# Reading an Interface: Nanobody Substitutions Against a YxxD-Motif Lipoprotein

The target is a lipoprotein with the Yx(FWY)xxD motif; the sequence shown may be one domain of it. The binder is a nanobody, numbered sequentially along the chain. Structures and binding effects alike are computed, not measured, and may be mistaken.

Target sequence: MLKISSTLKALLTAAALASSGLAFAAEPGMAQDGILTQHSGLTLYTFDKDSGGKSACNDQCAVNWPPLFAEATDKPSGKWTTIKRDDGKMQWAYDGKPVYGYKDDKKAGDKTGDGKGGAWHVVKP

Starting design: EVQLVESGGGLVQAGESLRLSCAASGSISPFARIGWYRQPPGKQREGVAAIIGDGPFGYAESVKGRFAISKANAKNTVYLQMNSLRPEDTAVYYCKVLQGGDEYWGQGTQVTVSS

Backbone model:
């Protein structure tokens, strides 16, 4: 209803103010051409061996598939959350799944990691 | 190891502009997050702007529309263009690189905005 009561408008305004700072800073990626990417256009991937919101990709795996690292102060927004890696470092997750880049993707639009090892997939938001 | 050197700070009057530079030594991954942070007098350090690769990631609400982050890849340098400066922008400004889950900080550069 475009003519919502002043009381309801005030409640919506307060809720919007509470969330505006979080929405501004929190989302490290976006959908481009039907897949999830970083703002640079570099593709993000999930790993099938990840489970329960935990990363199974460490050491050399994380060199080949760089986690999308987060800061401890980053806040959840939409489907974006953060998880703690085994070494205590923070990583972004999308829809509950940790996300990664791929070392051989060099520019926006590259998706050379899709299907690698049968376990790495682009994310369709 | 990544070493960062900020420059471009100084004393300016409200409404003026400054451009901060962050020169990085060593290789910066295209997956690195590079950001500007500031610590106002007597307050906690706060995020200002961030970029991942060549794509601006975000800005603090208080600086949106006034500040712009950018990167010159050939110079391995990240910039913060600060326009329409206000006294509340007074702070020590720090550059940070988050790469491989490790944080690398610059020494900071003082920005003072007089009324």
């Amino acid at each position: 209803m475009l003519k919502i009561s002043s009381t309801l408008k005030a409640l919506l305004t307060a809720a919007a103010l509470a969330s505006s700072g979080l929405a501004f800073a929190a989302e490290p990626g976006m959908a481009q051409d039907g897949i999830l990417t970083q703002h640079s256009g570099l593709t993000l991937y999930t790993f099938d061996k990840d489970s329960g919101g935990k990363s199974a990709c460490n050491d050399q795996c994380a060199v080949n598939w760089p986690p999308l690292f987060a800061e401890a102060t980053d806040k959840p927004s939409g489907k974006w959350t953060t998880i703690k890696r085994d070494d205590g470092k923070m990583q972004w997750a999308y829809d509950g799944k940790p996300v990664y880049g791929y070392k051989d993707d060099k520019k926006a639009g590259d998706k050379t990691g899709d299907g690698k090892g049968g376990a790495w997939h682009v994310v369709k938001p | 190891e990544v070493q960062l050197v900020e420059s471009g700070g100084g004393l300016v009057q409200a409404g003026e502009s400054l451009r901060l530079s962050c020169a990085a030594s060593g290789s910066i991954s295209p997956f690195a997050r590079i950001g500007w942070y500031r610590q106002p007098p007597g307050k906690q350090r706060e995020g200002v702007a961030a970029i991942i690769g060549d794509g601006p990631f975000g800005y603090a609400e208080s600086v949106k529309g006034r500040f712009a982050i950018s990167k010159a890849n050939a110079k391995n340098t990240v910039y913060l263009q600060m326009n329409s400066l206000r006294p509340e922008d007074t702070a020590v400004y720090y550059c940070k690189v988050l790469q491989g889950g490790d944080e690398y900080w610059g020494q900071g550069t003082q920005v003072t905005v007089s009324s």

In the starting model, all three binding loops of the nanobody meet the target. In CDR1, binder F31 lies against target L42, P66 and G101, while binder R33 forms salt bridges with target E71 and D74. In CDR2, binder F57 covers target E27 and P28, and binder Y59 rests on target F24. In CDR3, binder K96 pairs with target E71 and binder D102 with target K89; binder L98 sits on target F69 and A70, and the backbone of binder G100 hydrogen-bonds to K89. Framework Y37 adds a hydrogen bond to E71. The interface thus joins greasy patches to a charged cluster.

Each design below is compared with the template, the best design so far.

## 1. I52→L with P56→F

Both positions are in CDR2. Binder I52 lightly touches target Q38, S40 and L68; binder P56 grazes H39.

With I52→L and P56→F applied, binding to the target is presumably enhanced. The binder shifts, and L52 now packs against P28, Q38 and L68, while F56 still only grazes H39. Leucine's fuller hydrophobic contact may help, but the pair does not separate the two effects. Both substitutions enter the template.

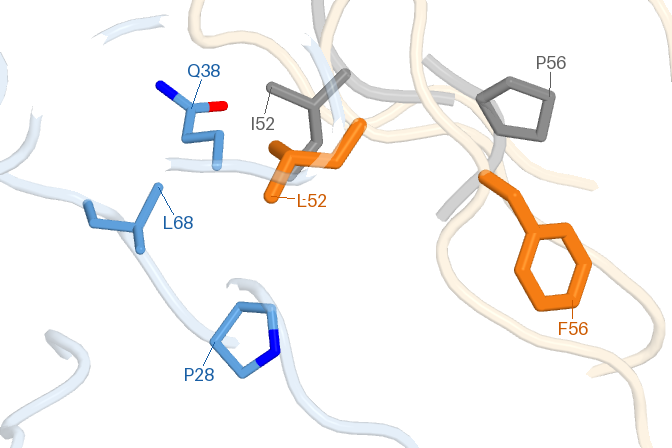
I52→L and P56→F near target P28, Q38 and L68, with the old side chains gray, the new ones orange and the target blue. Each close-up shows one of several predicted models, with close polar atoms joined by dashes; the description keeps to bonds found in a majority of the models.

## 2. F31→M with G101→D

Binder F31, in CDR1, packs on target L42, P66 and G101. Binder G101, in CDR3, makes slight contact with F69 and K89.

The binder is altered by F31→M and G101→D. Its grip on the target is thereby much loosened, by prediction. The model does not settle on a placement, so the new contacts cannot be read. Loss of the aromatic ring at 31 may contribute. The template stays as it was.

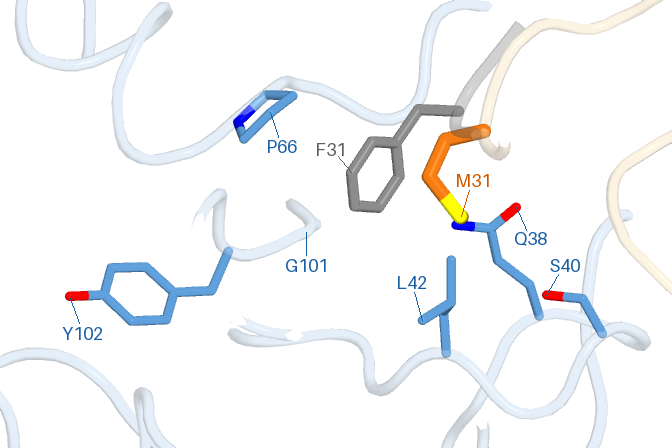
F31→M laid onto the earlier design's pose, near target L42, P66 and G101.

## 3. K96→G with G100→F

Both residues are in CDR3. Binder K96 forms a salt bridge with target E71, and the backbone of binder G100 hydrogen-bonds to K89.

Within the binder, the change to G96 and F100 is predicted to decrease affinity for the target greatly. G96 has no steady contact, whereas F100 keeps the backbone hydrogen bond. The binder shifts: D54 gains a hydrogen bond to the backbone of H39, but F31 loses L42, P66 and G101. Losing the positive charge opposite E71 is a plausible cause. Neither substitution is kept.

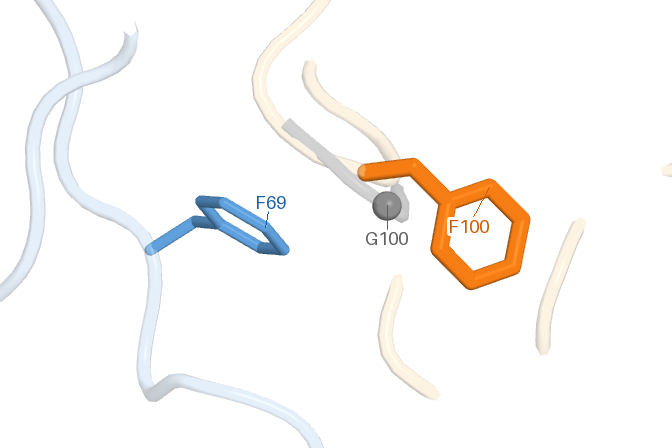
G100→F near target F69.

## 4. G55→H with G101→M

Binder G55, in CDR2, brushes target H39 and S40; binder G101 brushes F69 and K89.

The predicted effect of G55→H and G101→M on binding is strongly negative. H55 now packs on H39, and M101 reaches D59 and A62, but the binder has moved. A50 leaves F24, L98 trades A70 for K89, and the backbone hydrogen bond from G100 to K89 disappears. Side chains where glycine sat may simply be too large for the original fit. The template is unchanged.

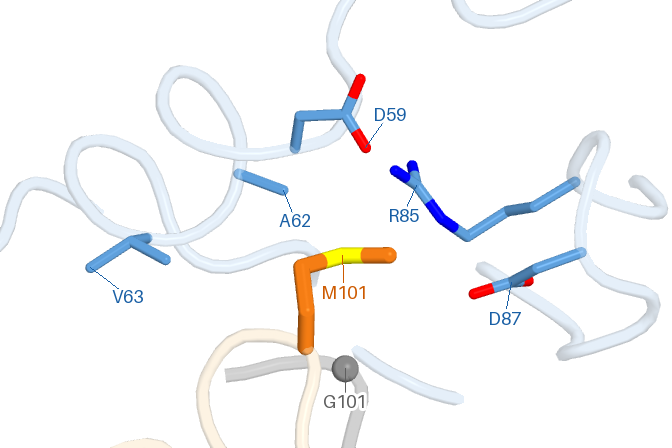
G101→M, with the old binder laid onto the new pose, near target D59 and A62.

## 5. L52→H with G101→I

Binder L52 packs on target P28, Q38 and L68. Binder G101 has only its light contact with F69 and K89.

As far as binding the target goes, L52→H with G101→I is expected to be highly detrimental. No dependable placement emerges for either new residue. Histidine is more polar than leucine, which may suit P28 and L68 poorly, though the isoleucine could equally be responsible. Both are dropped.

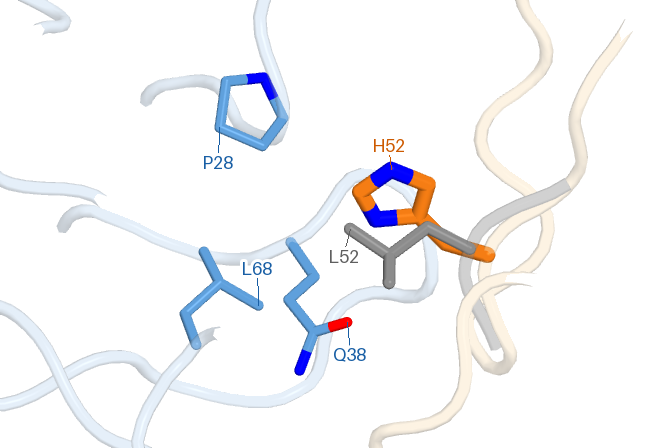
L52→H laid onto the earlier design's pose, near target P28, Q38 and L68.

## 6. A50→P with D54→N

Both positions are in CDR2. Binder A50 packs on target F24, and binder D54 lightly touches S40.

With A50→P and D54→N applied, binding to the target is presumably much reduced. P50 has no steady contact, and N54 merely brushes H39. As the binder shifts, R33 no longer packs on E71, L52 leaves L68 and F57 leaves P28. Proline's rigidity may disturb the loop, although the pair leaves this unproven. The template carries on without them.

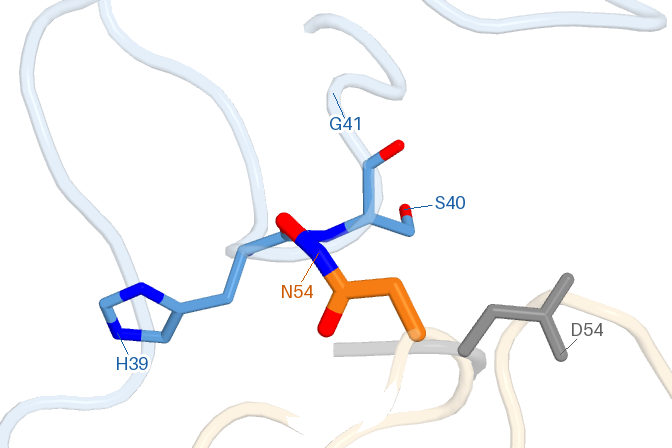
D54→N near target H39, S40 and G41.

## 7. L52→Y with F57→L

Binder L52 packs on target P28, Q38 and L68; its CDR2 neighbor F57 packs on F24 and P28.

The binder is altered by L52→Y and F57→L. Its grip on the target is thereby loosened, according to the prediction. Y52 moves to A25, and L57 finds no steady contact. D54 gains hydrogen bonds to the backbones of H39 and S40, but F31 loses L42, P66 and G101. The new polar contacts probably do not repay the lost hydrophobic ones. The template remains.

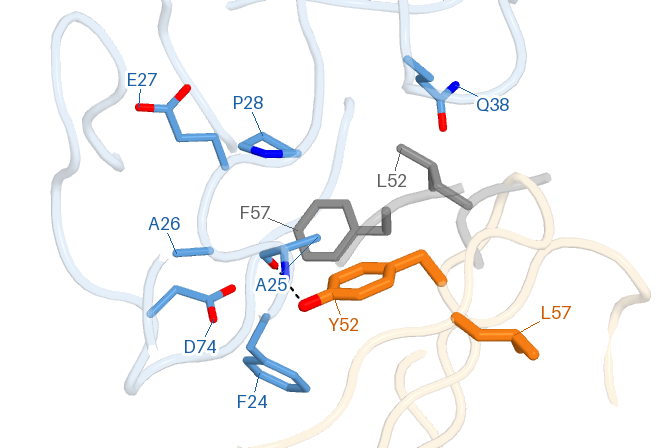
L52→Y and F57→L near target F24, A25, P28 and Q38.

## 8. R33→N with F57→L

Binder R33 packs on target E71 and has salt bridges with E71 and D74. Binder F57 covers F24 and P28.

Within the binder, the change to N33 and L57 is predicted to decrease affinity for the target sharply. N33 only skims F69 and E71, and L57 has no steady contact. The binder shifts, D54 again bonds to the backbones of H39 and S40, and F31 loses its three packing partners. Asparagine is uncharged and cannot replace the salt bridges, a likely part of the loss. Neither change is adopted.

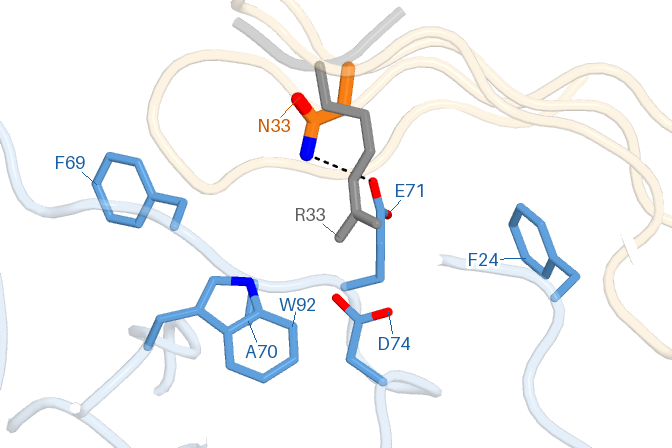
R33→N near target F69, E71 and D74.

## 9. R33→K with Y59→E

Binder R33 holds target E71 and D74 through salt bridges, while binder Y59, in CDR2, lightly touches F24.

The predicted effect of R33→K and Y59→E on binding is negative. Yet K33 keeps both salt bridges and also packs on F24, while E59 still touches F24 lightly. The contacts do not explain the loss, nor show which substitution causes it. The template keeps R33 and Y59.

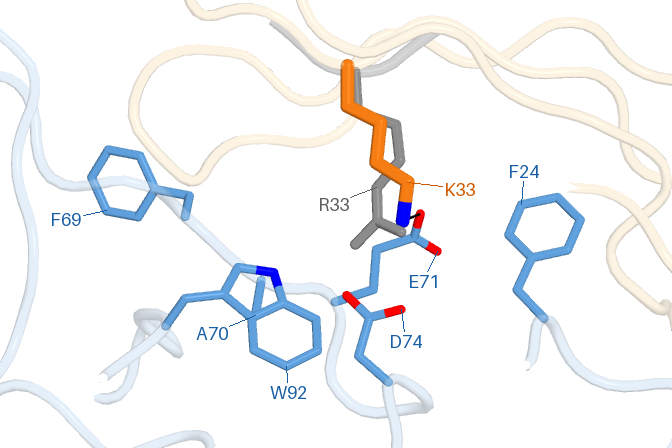
R33→K near target F24, E71 and D74.

## 10. L52→V with F57→M

Binder L52 packs on target P28, Q38 and L68, and binder F57 on F24 and P28.

As far as binding the target goes, L52→V with F57→M is expected to be detrimental. V52 lightly touches Q38 and S40; M57 barely meets A26, P28 and H39. Valine is smaller than leucine and methionine lacks an aromatic ring, so thinner hydrophobic cover is a reasonable explanation. Neither is carried forward.

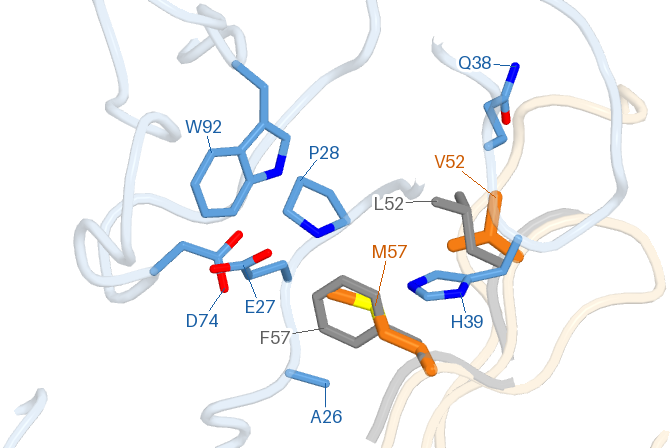
L52→V and F57→M near target A26, P28, Q38 and H39.

## 11. L98→N with D102→E

Both residues are in CDR3. Binder L98 packs on target F69 and A70, and binder D102 forms a salt bridge with K89.

With L98→N and D102→E applied, binding to the target is presumably much reduced. E102 retains the salt bridge, but N98 only skims F69, A70 and E71. Polar asparagine probably suits this hydrophobic spot less well than leucine, though the pair does not isolate it. The template is retained.

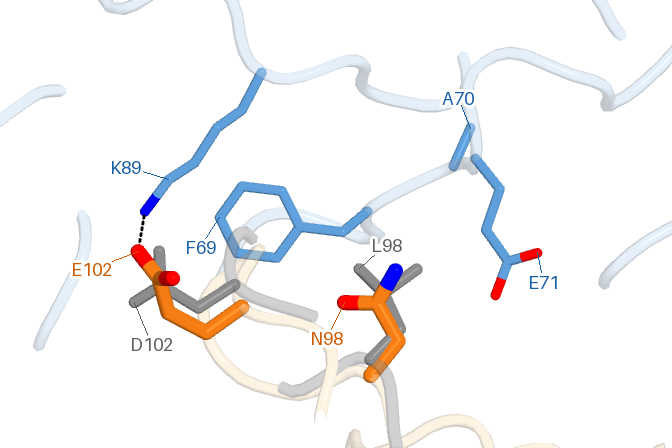
L98→N and D102→E near target F69, A70, E71 and K89.

## 12. F56→I

This substitution stands alone. Binder F56, in CDR2, only grazes target H39.

The binder is altered by F56→I. Its grip on the target is thereby tightened, the prediction suggests. I56 grazes H39 just as before, so the contacts offer no explanation. The template now carries I56.

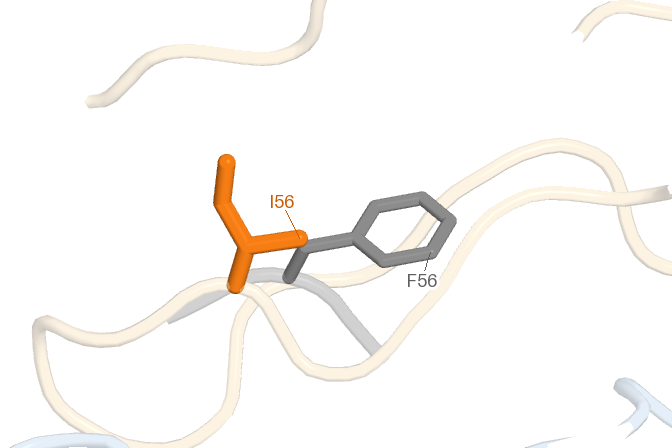
F56→I, with no target residue close enough to be drawn.

## 13. G55→Y with L98→V

Binder G55 lightly touches target H39 and S40, while binder L98 packs on F69 and A70.

Within the binder, the change to Y55 and V98 is predicted to decrease affinity for the target greatly. The new residues have no reliable modelled position. Tyrosine's bulk in place of glycine may be hard to fit, but valine's shorter side chain is also a candidate. Both are set aside.

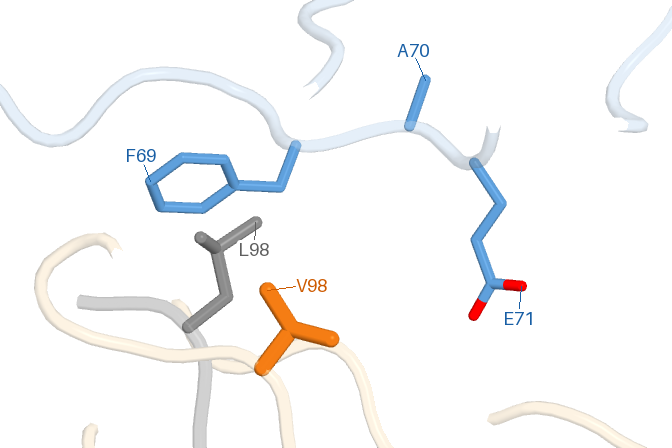
L98→V near target F69, A70 and E71.

## 14. I34→M with L52→I

Binder I34, in CDR1, has no steady contact with the target. Binder L52 now packs on P28 and L68.

The predicted effect of I34→M and L52→I on binding is neutral. M34 also lacks steady contact, and I52 only brushes Q38 and S40. Meanwhile, binder E103 no longer sits close to the like-charged target E71. Relief of that repulsion may offset the weaker packing. The template does not change.

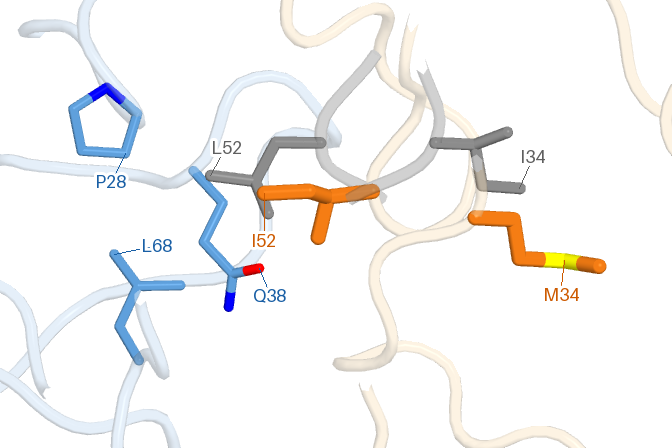
I34→M and L52→I near target P28, Q38 and L68.

## 15. F31→T with I56→N

Binder F31 packs on target L42, P66 and G101, and binder I56 grazes H39.

As far as binding the target goes, F31→T with I56→N is expected to be highly detrimental. The modelled placement is too uncertain to describe new contacts. Threonine is small and lacks the aromatic ring, so it may cover the hydrophobic surface poorly; the share due to N56 is unknown. F31 and I56 stay.

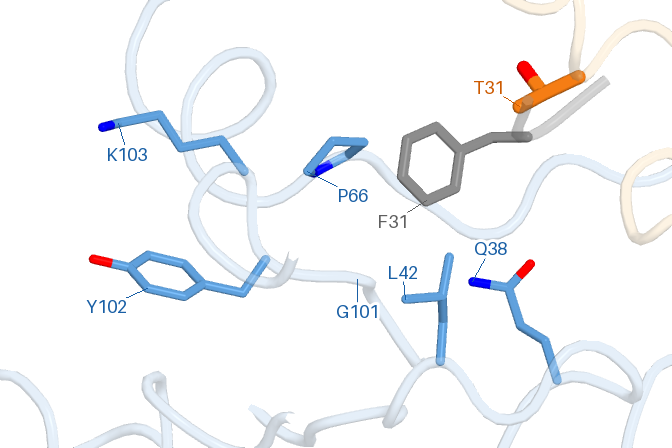
F31→T near target L42, P66 and G101.

## 16. G100→R

Here one CDR3 residue changes. Binder G100 hydrogen-bonds to target K89 through its backbone.

With G100→R applied, binding to the target is presumably maintained. R100 makes the same backbone hydrogen bond, which may be why the new side chain matters little. The substitution is not carried forward.

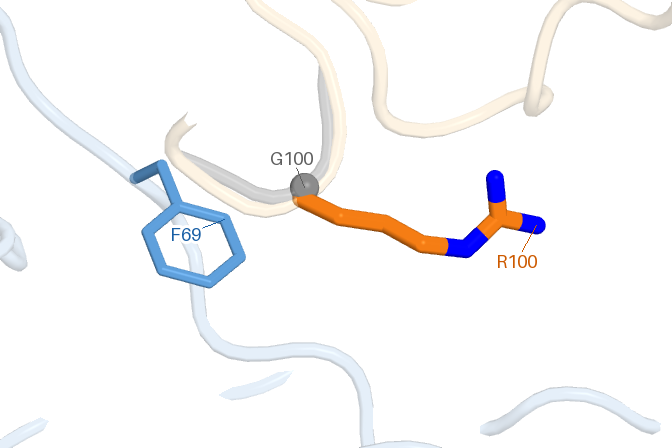
G100→R near target F69.

## 17. P30→M with A32→S

Both positions are in CDR1. Binder P30 lightly touches target L42; binder A32 has no steady contact.

The binder is altered by P30→M and A32→S. Its grip on the target is thereby tightened, again by prediction. M30 packs on L42 and K106, while S32 still makes no steady contact. Methionine's longer hydrophobic side chain may account for the gain, though S32 cannot be excluded. Both join the template.

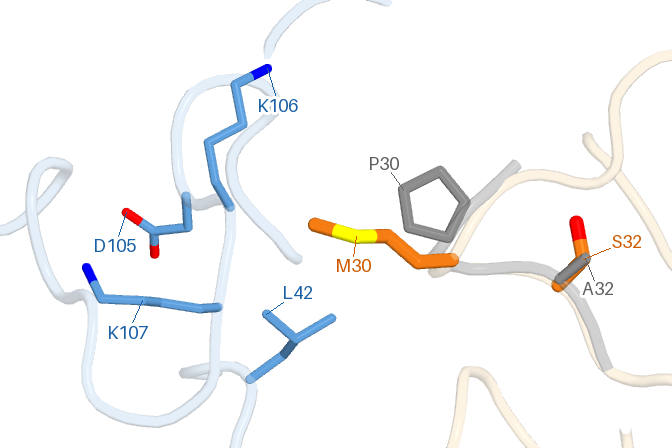
P30→M and A32→S near target L42, D105 and K106.

## 18. L52→V with G55→R

Binder L52 packs on target P28 and L68, and binder G55 brushes H39 and S40.

Within the binder, the change to V52 and R55 is predicted to decrease affinity for the target severely. R55 packs on H39 and S40, but V52 only brushes Q38 and S40. F31 gains Q38 and loses K103; L98 gains E71; M30 loses K106. The added contact at 55 apparently does not compensate for what is lost. The template stands.

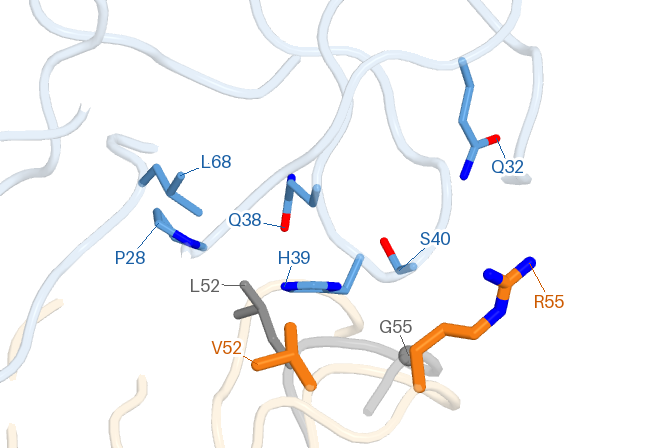
L52→V and G55→R near target P28, H39, S40 and L68.

## 19. R33→Y with F57→V

Binder R33 packs on target E71 and has salt bridges with E71 and D74. Binder F57 packs on F24, A26 and P28.

The predicted effect of R33→Y and F57→V on binding is strongly negative. Neither new residue can be placed with confidence. Tyrosine lacks arginine's positive charge, a likely handicap beside two acidic residues, but the loss of F57 may matter as well. The template is again unchanged.

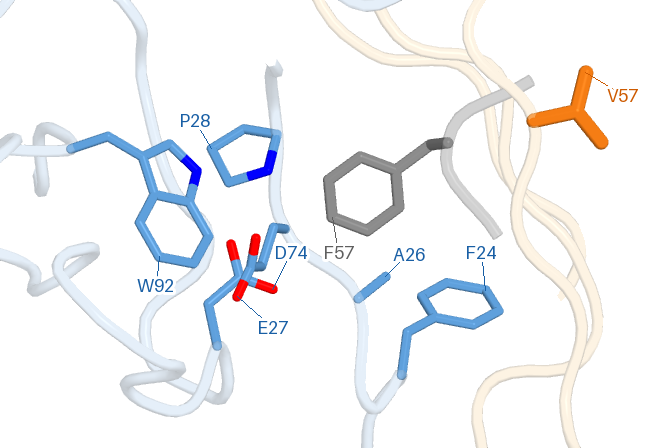
F57→V laid onto the earlier design's pose, near target F24, A26 and P28.

## The best design and what this target wants

The best design carries P30→M, A32→S, I52→L and P56→I relative to the start, and its predicted binding is far stronger.

Final design: EVQLVESGGGLVQAGESLRLSCAASGSISMFSRIGWYRQPPGKQREGVAAILGDGIFGYAESVKGRFAISKANAKNTVYLQMNSLRPEDTAVYYCKVLQGGDEYWGQGTQVTVSS

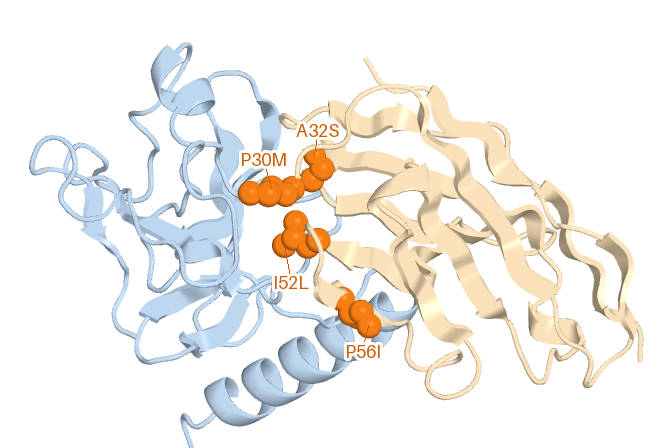
The whole final complex, with the target pale blue, the binder pale orange and the side chains that differ from the start shown as orange spheres.

The predictions favor a binder that joins hydrophobic cover to well-placed charge. Around target E71 and D74, they favor positive side chains at binder positions 33 and 96. Arginine is the best residue seen at 33; lysine keeps the salt bridges, but its pairing with Y59→E still scores as a loss. An acidic residue at 102 suits target K89.

Aromatic residues are favored at 31, against target L42, P66 and G101, and at 57, against F24, A26 and P28. Leucine suits 98, over F69 and A70. At 52, leucine is a sound choice and isoleucine may be tolerated, while valine, tyrosine and histidine appear only in weaker pairs. Methionine at 30 is promising for reaching L42 and K106.

Glycine looks safest at 55 and 101, where every larger replacement comes in a much weaker pair. Position 100 is more forgiving: arginine alone is neutral there, since the backbone makes the key contact. Isoleucine is favored at 56, for reasons the contacts do not reveal. Proline at 50 is best avoided. Most of these lessons rest on paired substitutions, so they are leanings, not rules.